# Side-chain recognition of a bacterial DUF5655 domain by an antibody Fv

The site on this bacterial DUF5655 domain-containing protein mixes nonpolar side chains with charges of both signs, spread over a helix, strands and loops. A binder must cover the greasy surface without leaving nearby polar groups short of partners.

Target: MSDSNATQTRLEIISDRTKDAHARIQQDFQSINPVVGLNRRMRNVGFPVDTITIDCLQTRRRIIILLNDETPETVQYQFAFKDKDPSSEFKTIQFNELTEQMLYDWIVSYFSSDKN

Starting Fv: VH: EVQLQESGPSLVKPSQTLSLTCSVTGDKVINELWSWIRKFPGNKLEYMGYILLYGLIYYHPSLKSRISITRDTSKNQYYLQLNSVTTEDTATYYCASLELGVWGAGTTVTVSS VL: DIVLTQSPATLSVTPGDSVSLSCRASQSISTKLHWYQQKSHESPRLLIKYASTRESGIPSRFSGSGSGTDFTLSINSVETEDFGMYFCQQSYTSQTTFGGGTKLEIK

Computed backbone of the complex, before any changes:
């Protein structure tokens, strides 16, 4: 139960929301330029999980988003750092709660820290 | 070309902790998905756990209460700890990247009776 | 858990013979089945990935086929270096499993 059309659609939806949030960030802030990455490699070892990362190169902060086929109604996430392994504790929200606006707010609040 | 080498004790007493090291050359430990796998007497193979993207960890459910897998990026190594061993843990232990299909030669660990 | 059943357990052949080794999965695993060779005291060696894709450096006498539940590793004209253990591994689920192995031995 690793790859499915439903998972591909969820990945496309979240990617589109992230792209739209990124575009608004570019318009609203000169100093915030997040880098978005997508990685499907866990599937190569049988884990039905896609990851999206949103990185701030300046502060080294990272937002990790996990899309797990086994829990398609939810999304797991963590506010982390690029240079550190994440904690074992991921928060869970409903898939439809992770809107473009929520992603925008996450990027603004987490990447606008006055600390590097 | 990626190469893996296991190291650690060949004999461990019951109730003690088994600790093994996997040394990685030819790639950085942070770049790949790694696993520990063991082969029991009788040639049965069992995965023990994975270290995945970004350091995410997944353990075999039967081992979850007593296993730990960690890594050290500065030494380019990753590790296995298995607590409270019994004679049923006697096996050959392999580090591997199942994504790449690359394994170490294995190290045989006997838990003394 | 997905059970991989390999047959036969032992296959005795003369160099030059052509052979087929079977791996059968307890449920469909698509093409997410991989074949390894392991000789005594050596690392497992990946031969075939994703049922039919030969790994770089593997001689062309090795080939794989199948999908779903039934998979075959074929060795055309066995050479003396080919004797040893062969096992299959599935990557369809996170709880990866391995077949029990087929020993290829000289007759």

All structures and outcomes here come from a prediction model's assessment of the interface, not from experiment. Each chain is numbered sequentially. Binder residues are marked VH or VL, and unmarked residues belong to the target. Each step edits the reference, meaning the best design so far.

Step 1. The edit is VH leucine 33 to tyrosine, in CDR-H1, where the leucine rests against Val45 on the target helix. It is predicted to diminish binding. Tyrosine keeps Val45, reaches Arg41 and Met42, and hydrogen-bonds to the Met42 backbone. These added contacts do not explain the loss, though the large ring may be awkward to accommodate.

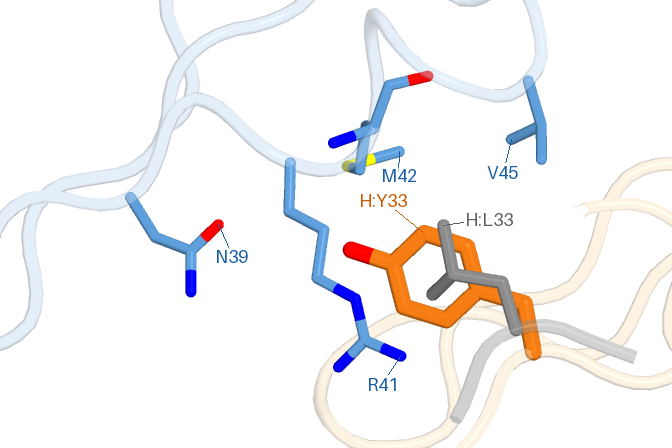
VH leucine 33 to tyrosine near Arg41, Met42 and Val45, with the old side chain gray, the new one orange and target residues blue. Here and below, any dashes link polar atoms that lie close in one sampled model; the text follows the consensus of the predictions, so the two can differ.

Step 2. VH leucine 33 to valine shortens the same Val45 partner. The edit is predicted to be tolerated. Valine still touches Val45, so a smaller aliphatic group seems sufficient. The starting design remains the reference.

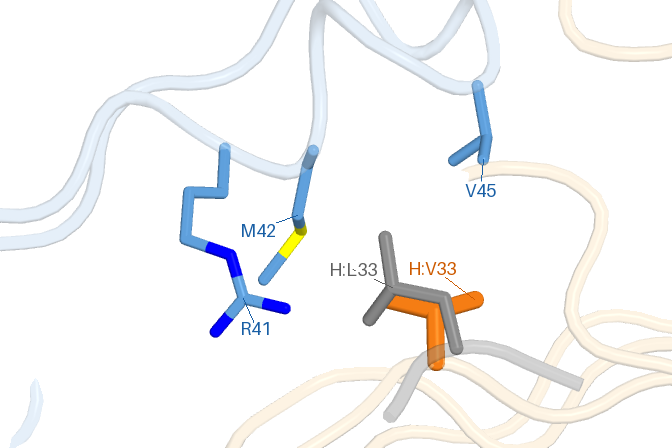
VH leucine 33 to valine beside Met42 and Val45.

Step 3. Two CDR-H2 edits come together: VH leucine 52 to arginine and VH tyrosine 58 to phenylalanine. The leucine touches Met42 and Phe47, and the tyrosine Phe47. Predicted binding is far weaker, and the Fv cannot be placed reliably. Burying a charge against nonpolar residues is a plausible cause, but the lost hydroxyl is not tested separately.

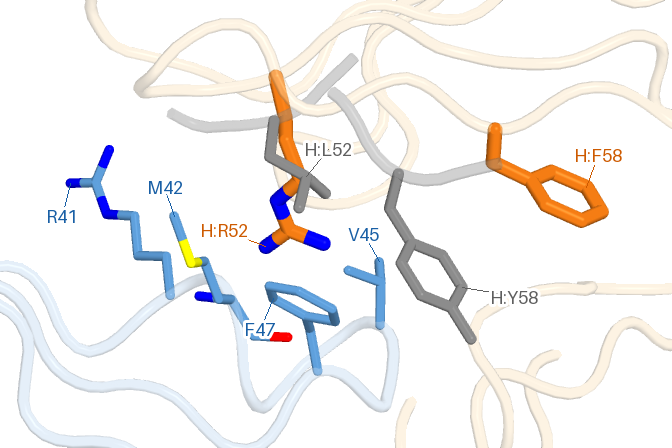
VH leucine 52 to arginine and VH tyrosine 58 to phenylalanine, with Met42 and Phe47.

Step 4. VH tyrosine 54 to isoleucine replaces a CDR-H2 ring lying across Thr51, Thr53 and Arg62. Predicted binding is about the same. Isoleucine touches Thr53 and Ile64, suggesting that these strands accept aliphatic as well as aromatic cover. The edit is not kept.

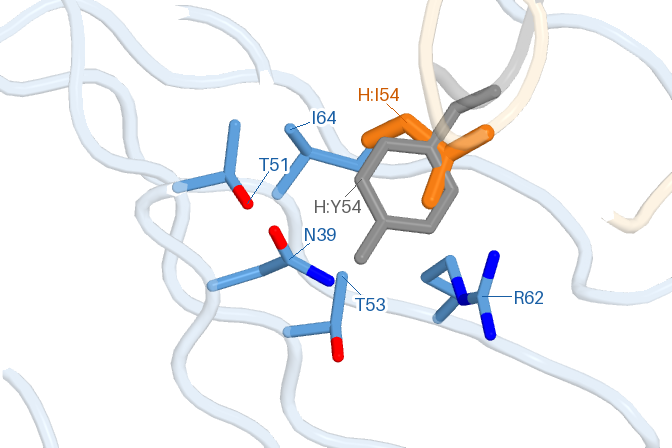
VH tyrosine 54 to isoleucine near Thr51, Thr53, Arg62 and Ile64.

Step 5. VH leucine 52 to tryptophan enlarges the side chain that meets Met42 and Phe47. This is predicted to be severely damaging, and no trustworthy bound arrangement emerges. Because tryptophan is also hydrophobic, the position probably demands a particular size and shape.

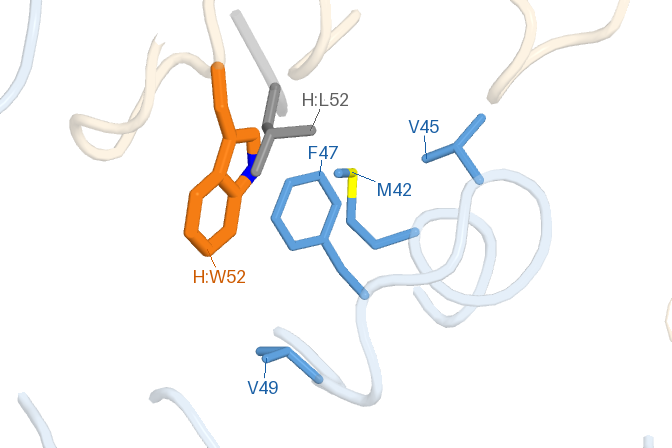
VH leucine 52 to tryptophan among Met42, Val45, Phe47 and Val49.

Step 6. VH leucine 52 to glycine accompanies VH leucine 53 to glutamine. The first leucine contacts Met42 and Phe47, the second Asn39, Arg41 and Met42. The variant is expected to be a much weaker binder, with its placement uncertain. Lost nonpolar bulk may be responsible. Although these edits cannot be separated, every variant lacking VH Leu52 has fared very poorly.

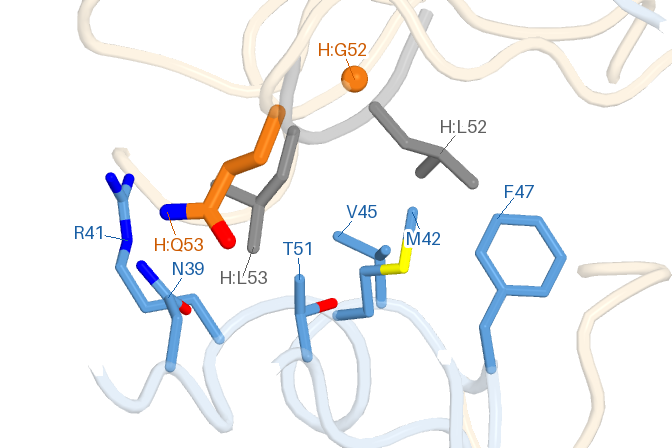
VH leucine 52 to glycine and VH leucine 53 to glutamine, with Asn39, Arg41, Met42 and Phe47.

Step 7. VH glycine 55 to histidine adds a side chain where CDR-H2 only grazes Asp85. The edit is predicted to boost binding and enters the reference. Histidine lies against Asp85 and Ser88, forming hydrogen bonds with Asp85 and the Pro86 backbone. Its polar ring likely supplies partners for loop oxygens that glycine leaves unengaged.

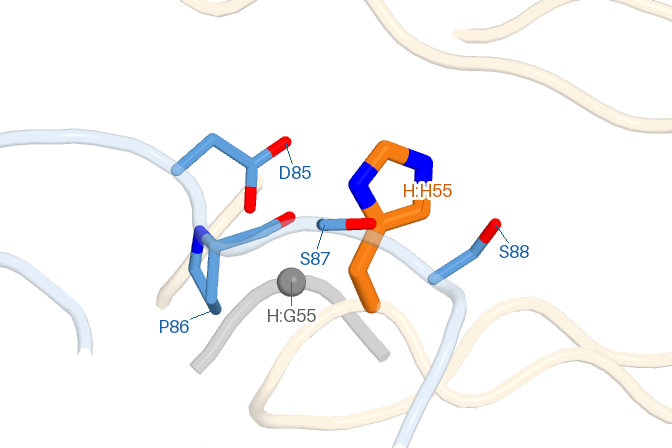
VH glycine 55 to histidine beside Asp85, Pro86, Ser87 and Ser88.

Step 8. VL lysine 32 to arginine, in CDR-L1, is paired with VL threonine 93 to asparagine, in CDR-L3. The lysine brushes Arg43, and the threonine brushes Met1, Val45 and Gly46. Predicted binding is essentially unchanged, so the reference stands. Arginine hydrogen-bonds to the Arg43 backbone, while asparagine stays marginal. A bond at the rim may do little more than replace one to water.

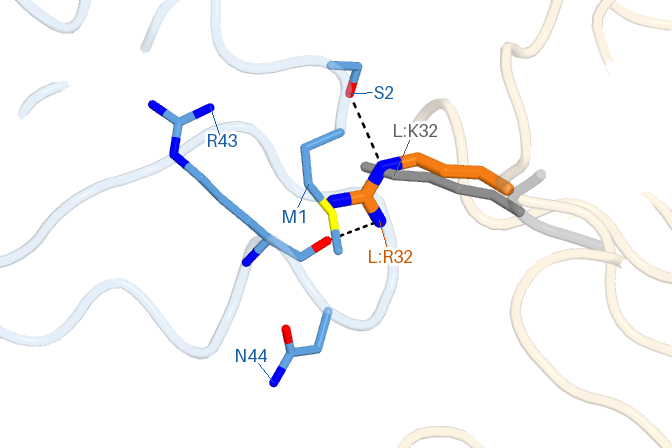
VL lysine 32 to arginine near Arg43 and Asn44.

Step 9. The edits are VH leucine 33 to histidine and VL serine 94 to arginine. The leucine now touches Met42 and Val45, while the CDR-L3 serine touches Phe47 and shares a backbone hydrogen bond with Gly46. The modelled interface improves, and both edits are carried forward. Each new residue retains those contacts. Histidine also meets Arg41 and hydrogen-bonds to its backbone, and arginine adds a salt bridge to Glu70, although VH Leu52 loses Met42. Either addition could account for the gain, with histidine perhaps fitting the helix more easily than the larger tyrosine.

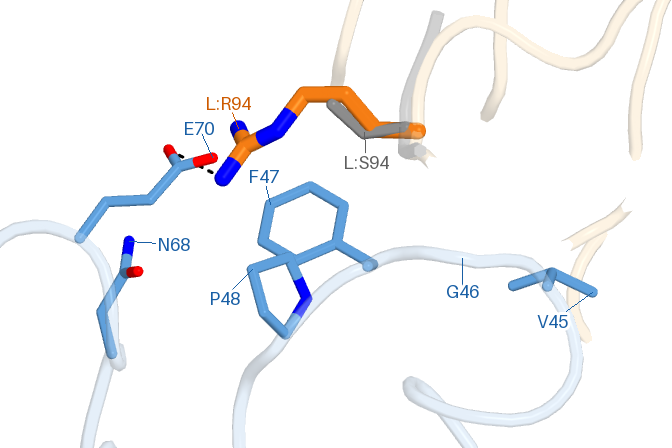
VL serine 94 to arginine with Gly46, Phe47 and Glu70.

Step 10. VL lysine 32 to glutamine removes a charge that lightly touches Arg43. The edit is predicted to be neutral and is not retained. Glutamine makes equally faint contact, so charge at this peripheral position appears to matter little.

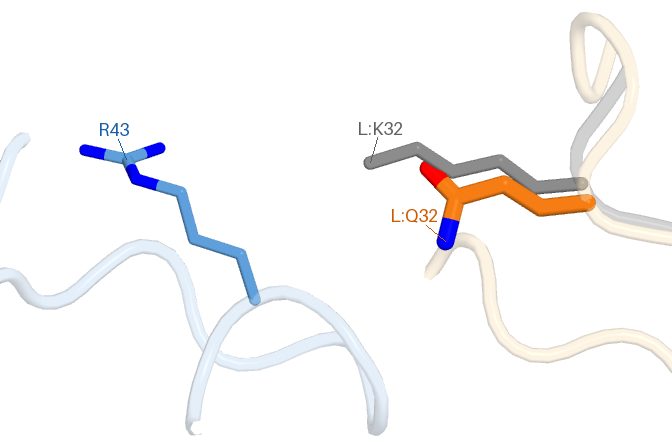
VL lysine 32 to glutamine beside Arg43.

Step 11. VH isoleucine 30 to leucine, in CDR-H1, comes with VH tyrosine 50 to alanine, in CDR-H2. The isoleucine contacts Asp85, and the tyrosine at this stage contacts Val45. The pair is predicted to be advantageous and joins the reference. Leucine spans Lys84 and Asp85, while alanine makes no persistent target contact. VH Leu52 regains Met42, and VH His33 loses side-on contact with Arg41 but keeps its hydrogen bond. Better reach to the loop or relief of crowding could be the cause, since neither edit is isolated.

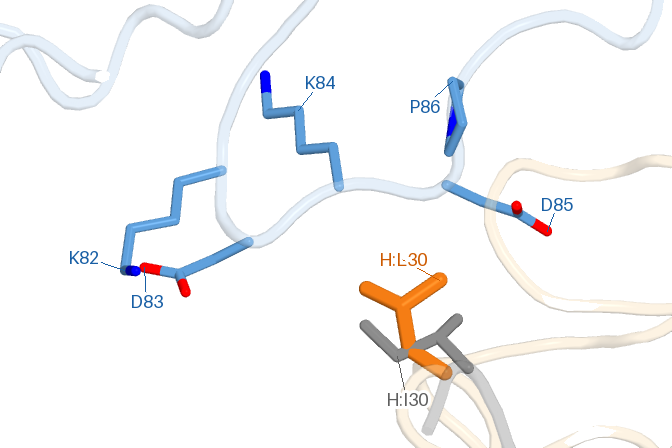
VH isoleucine 30 to leucine beside Lys84 and Asp85.

Step 12. VH leucine 53 to tyrosine is combined with VH leucine 56 to tryptophan. The former leucine lies against Arg41, the latter against Met42, Leu66 and Phe90. The modelled interface deteriorates sharply. Tyrosine hydrogen-bonds to Arg41, and tryptophan reaches Phe47 and Val49 but leaves Phe90. Meanwhile the hydrogen bonds from VH His33 to Arg41 and from VH Tyr54 to Asn39 disappear. One or both rings probably displace their neighbours.

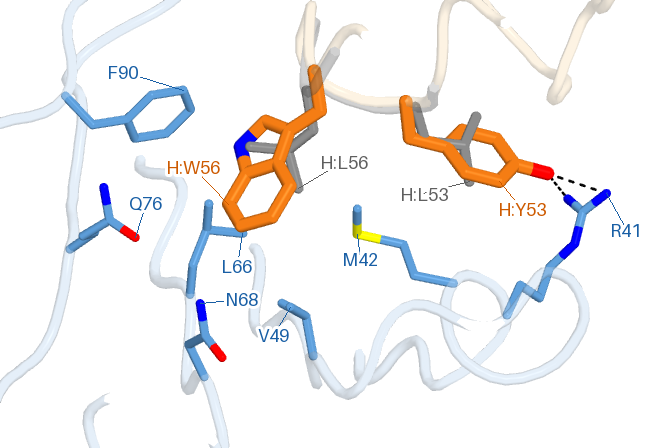
VH leucine 53 to tyrosine and VH leucine 56 to tryptophan, with Arg41, Met42, Val49, Leu66 and Phe90.

Step 13. VH leucine 53 to isoleucine shifts the branch point of the side chain against Arg41. Predicted binding holds level, and the reference is unchanged. Isoleucine preserves the contact, presumably because it offers similar volume and nonpolar surface.

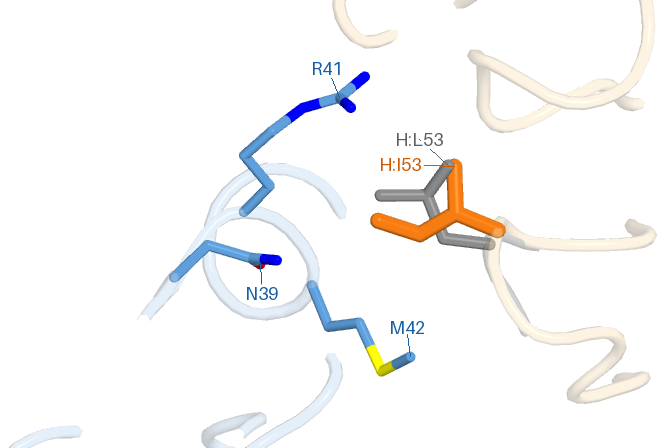
VH leucine 53 to isoleucine near Asn39, Arg41 and Met42.

Step 14. The edits are VH histidine 33 to aspartate and VH tyrosine 54 to arginine. The histidine bonds to the Arg41 backbone and touches Met42 and Val45, while the tyrosine bonds to Asn39 and covers Thr51, Thr53 and Ile64. This variant is expected to be a weaker binder. Aspartate retains only Val45, and arginine touches Thr51 and Leu66 while approaching the like-charged Arg62. Repulsion and the lost hydrogen bonds may both contribute.

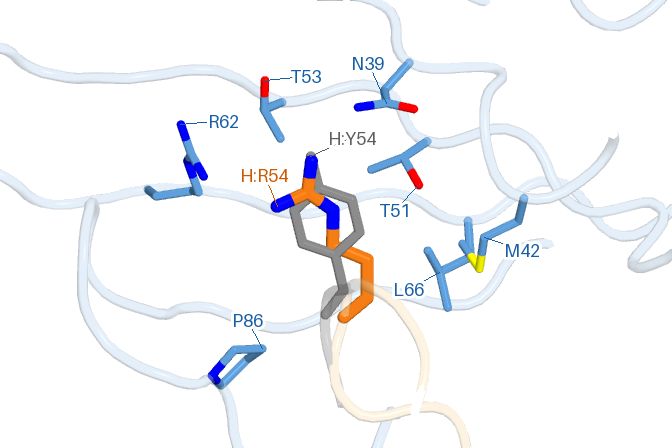
VH tyrosine 54 to arginine near Asn39, Thr51, Arg62 and Leu66.

Step 15. VH leucine 56 to isoleucine reshapes the contact with Met42, Leu66 and Phe90. The edit is predicted to be tolerated, without advantage, and is not kept. Isoleucine loses Leu66 but holds the other two, which apparently suffices.

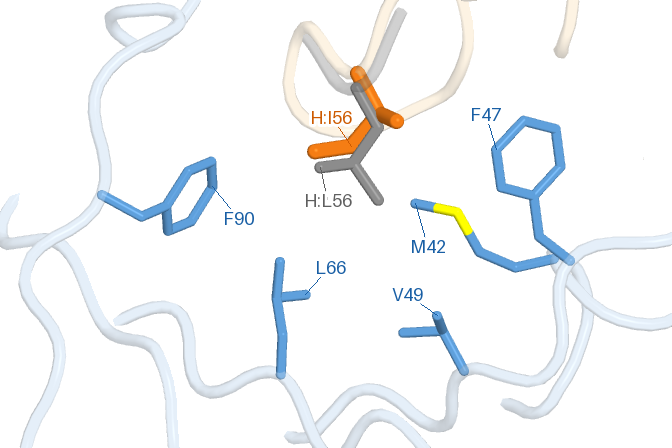
VH leucine 56 to isoleucine among Met42, Leu66 and Phe90.

The best design is the reference from step 11, carrying VH Leu30, VH His33, VH Ala50, VH His55 and VL Arg94. Its interface is modelled with confidence, and its predicted binding is far stronger than at the start.

Final Fv: VH: EVQLQESGPSLVKPSQTLSLTCSVTGDKVLNEHWSWIRKFPGNKLEYMGAILLYHLIYYHPSLKSRISITRDTSKNQYYLQLNSVTTEDTATYYCASLELGVWGAGTTVTVSS VL: DIVLTQSPATLSVTPGDSVSLSCRASQSISTKLHWYQQKSHESPRLLIKYASTRESGIPSRFSGSGSGTDFTLSINSVETEDFGMYFCQQSYTRQTTFGGGTKLEIK

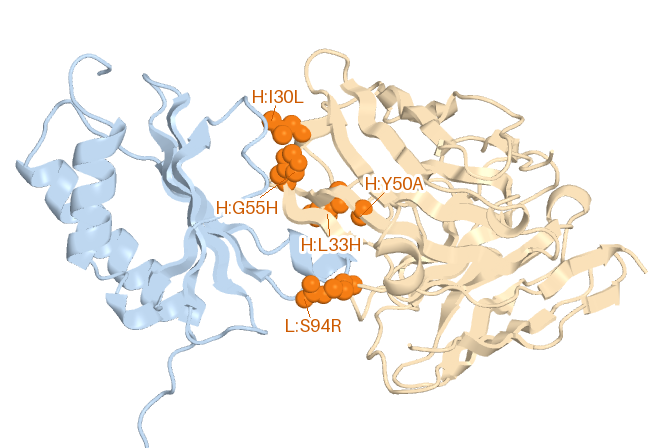
The final complex, with the target pale blue, the binder pale orange and side chains that differ from the start as orange spheres.

The predictions favor medium-sized aliphatic side chains over the target's nonpolar patch: leucine at VH 52 against Met42 and Phe47, and leucine or isoleucine at VH 56 toward Phe90. Either also serves at VH 53 beside Arg41, while tyrosine or isoleucine at VH 54 covers the strands.

Around this core, they favor well-placed polar partners. VH His55 on the Asp85 loop has the clearest individual support. VH His33 on the helix with VL Arg94 near Glu70, and VH Leu30 with VH Ala50, are supported only as pairs. The modelled interface also retains salt bridges from VH Glu32 and VH Glu99 to Arg41 and from VH Arg71 to Asp85, along with CDR-L3 backbone bonds to Gly46, although no step removes these to test them.

The predictions argue against replacing VH Leu52 or placing tyrosine at VH 33. On the evidence of paired edits, they also disfavor large rings at VH 53 and 56 together, and aspartate at VH 33 combined with a positive charge near Arg62. Extra contacts appear useful only when the existing fit survives them.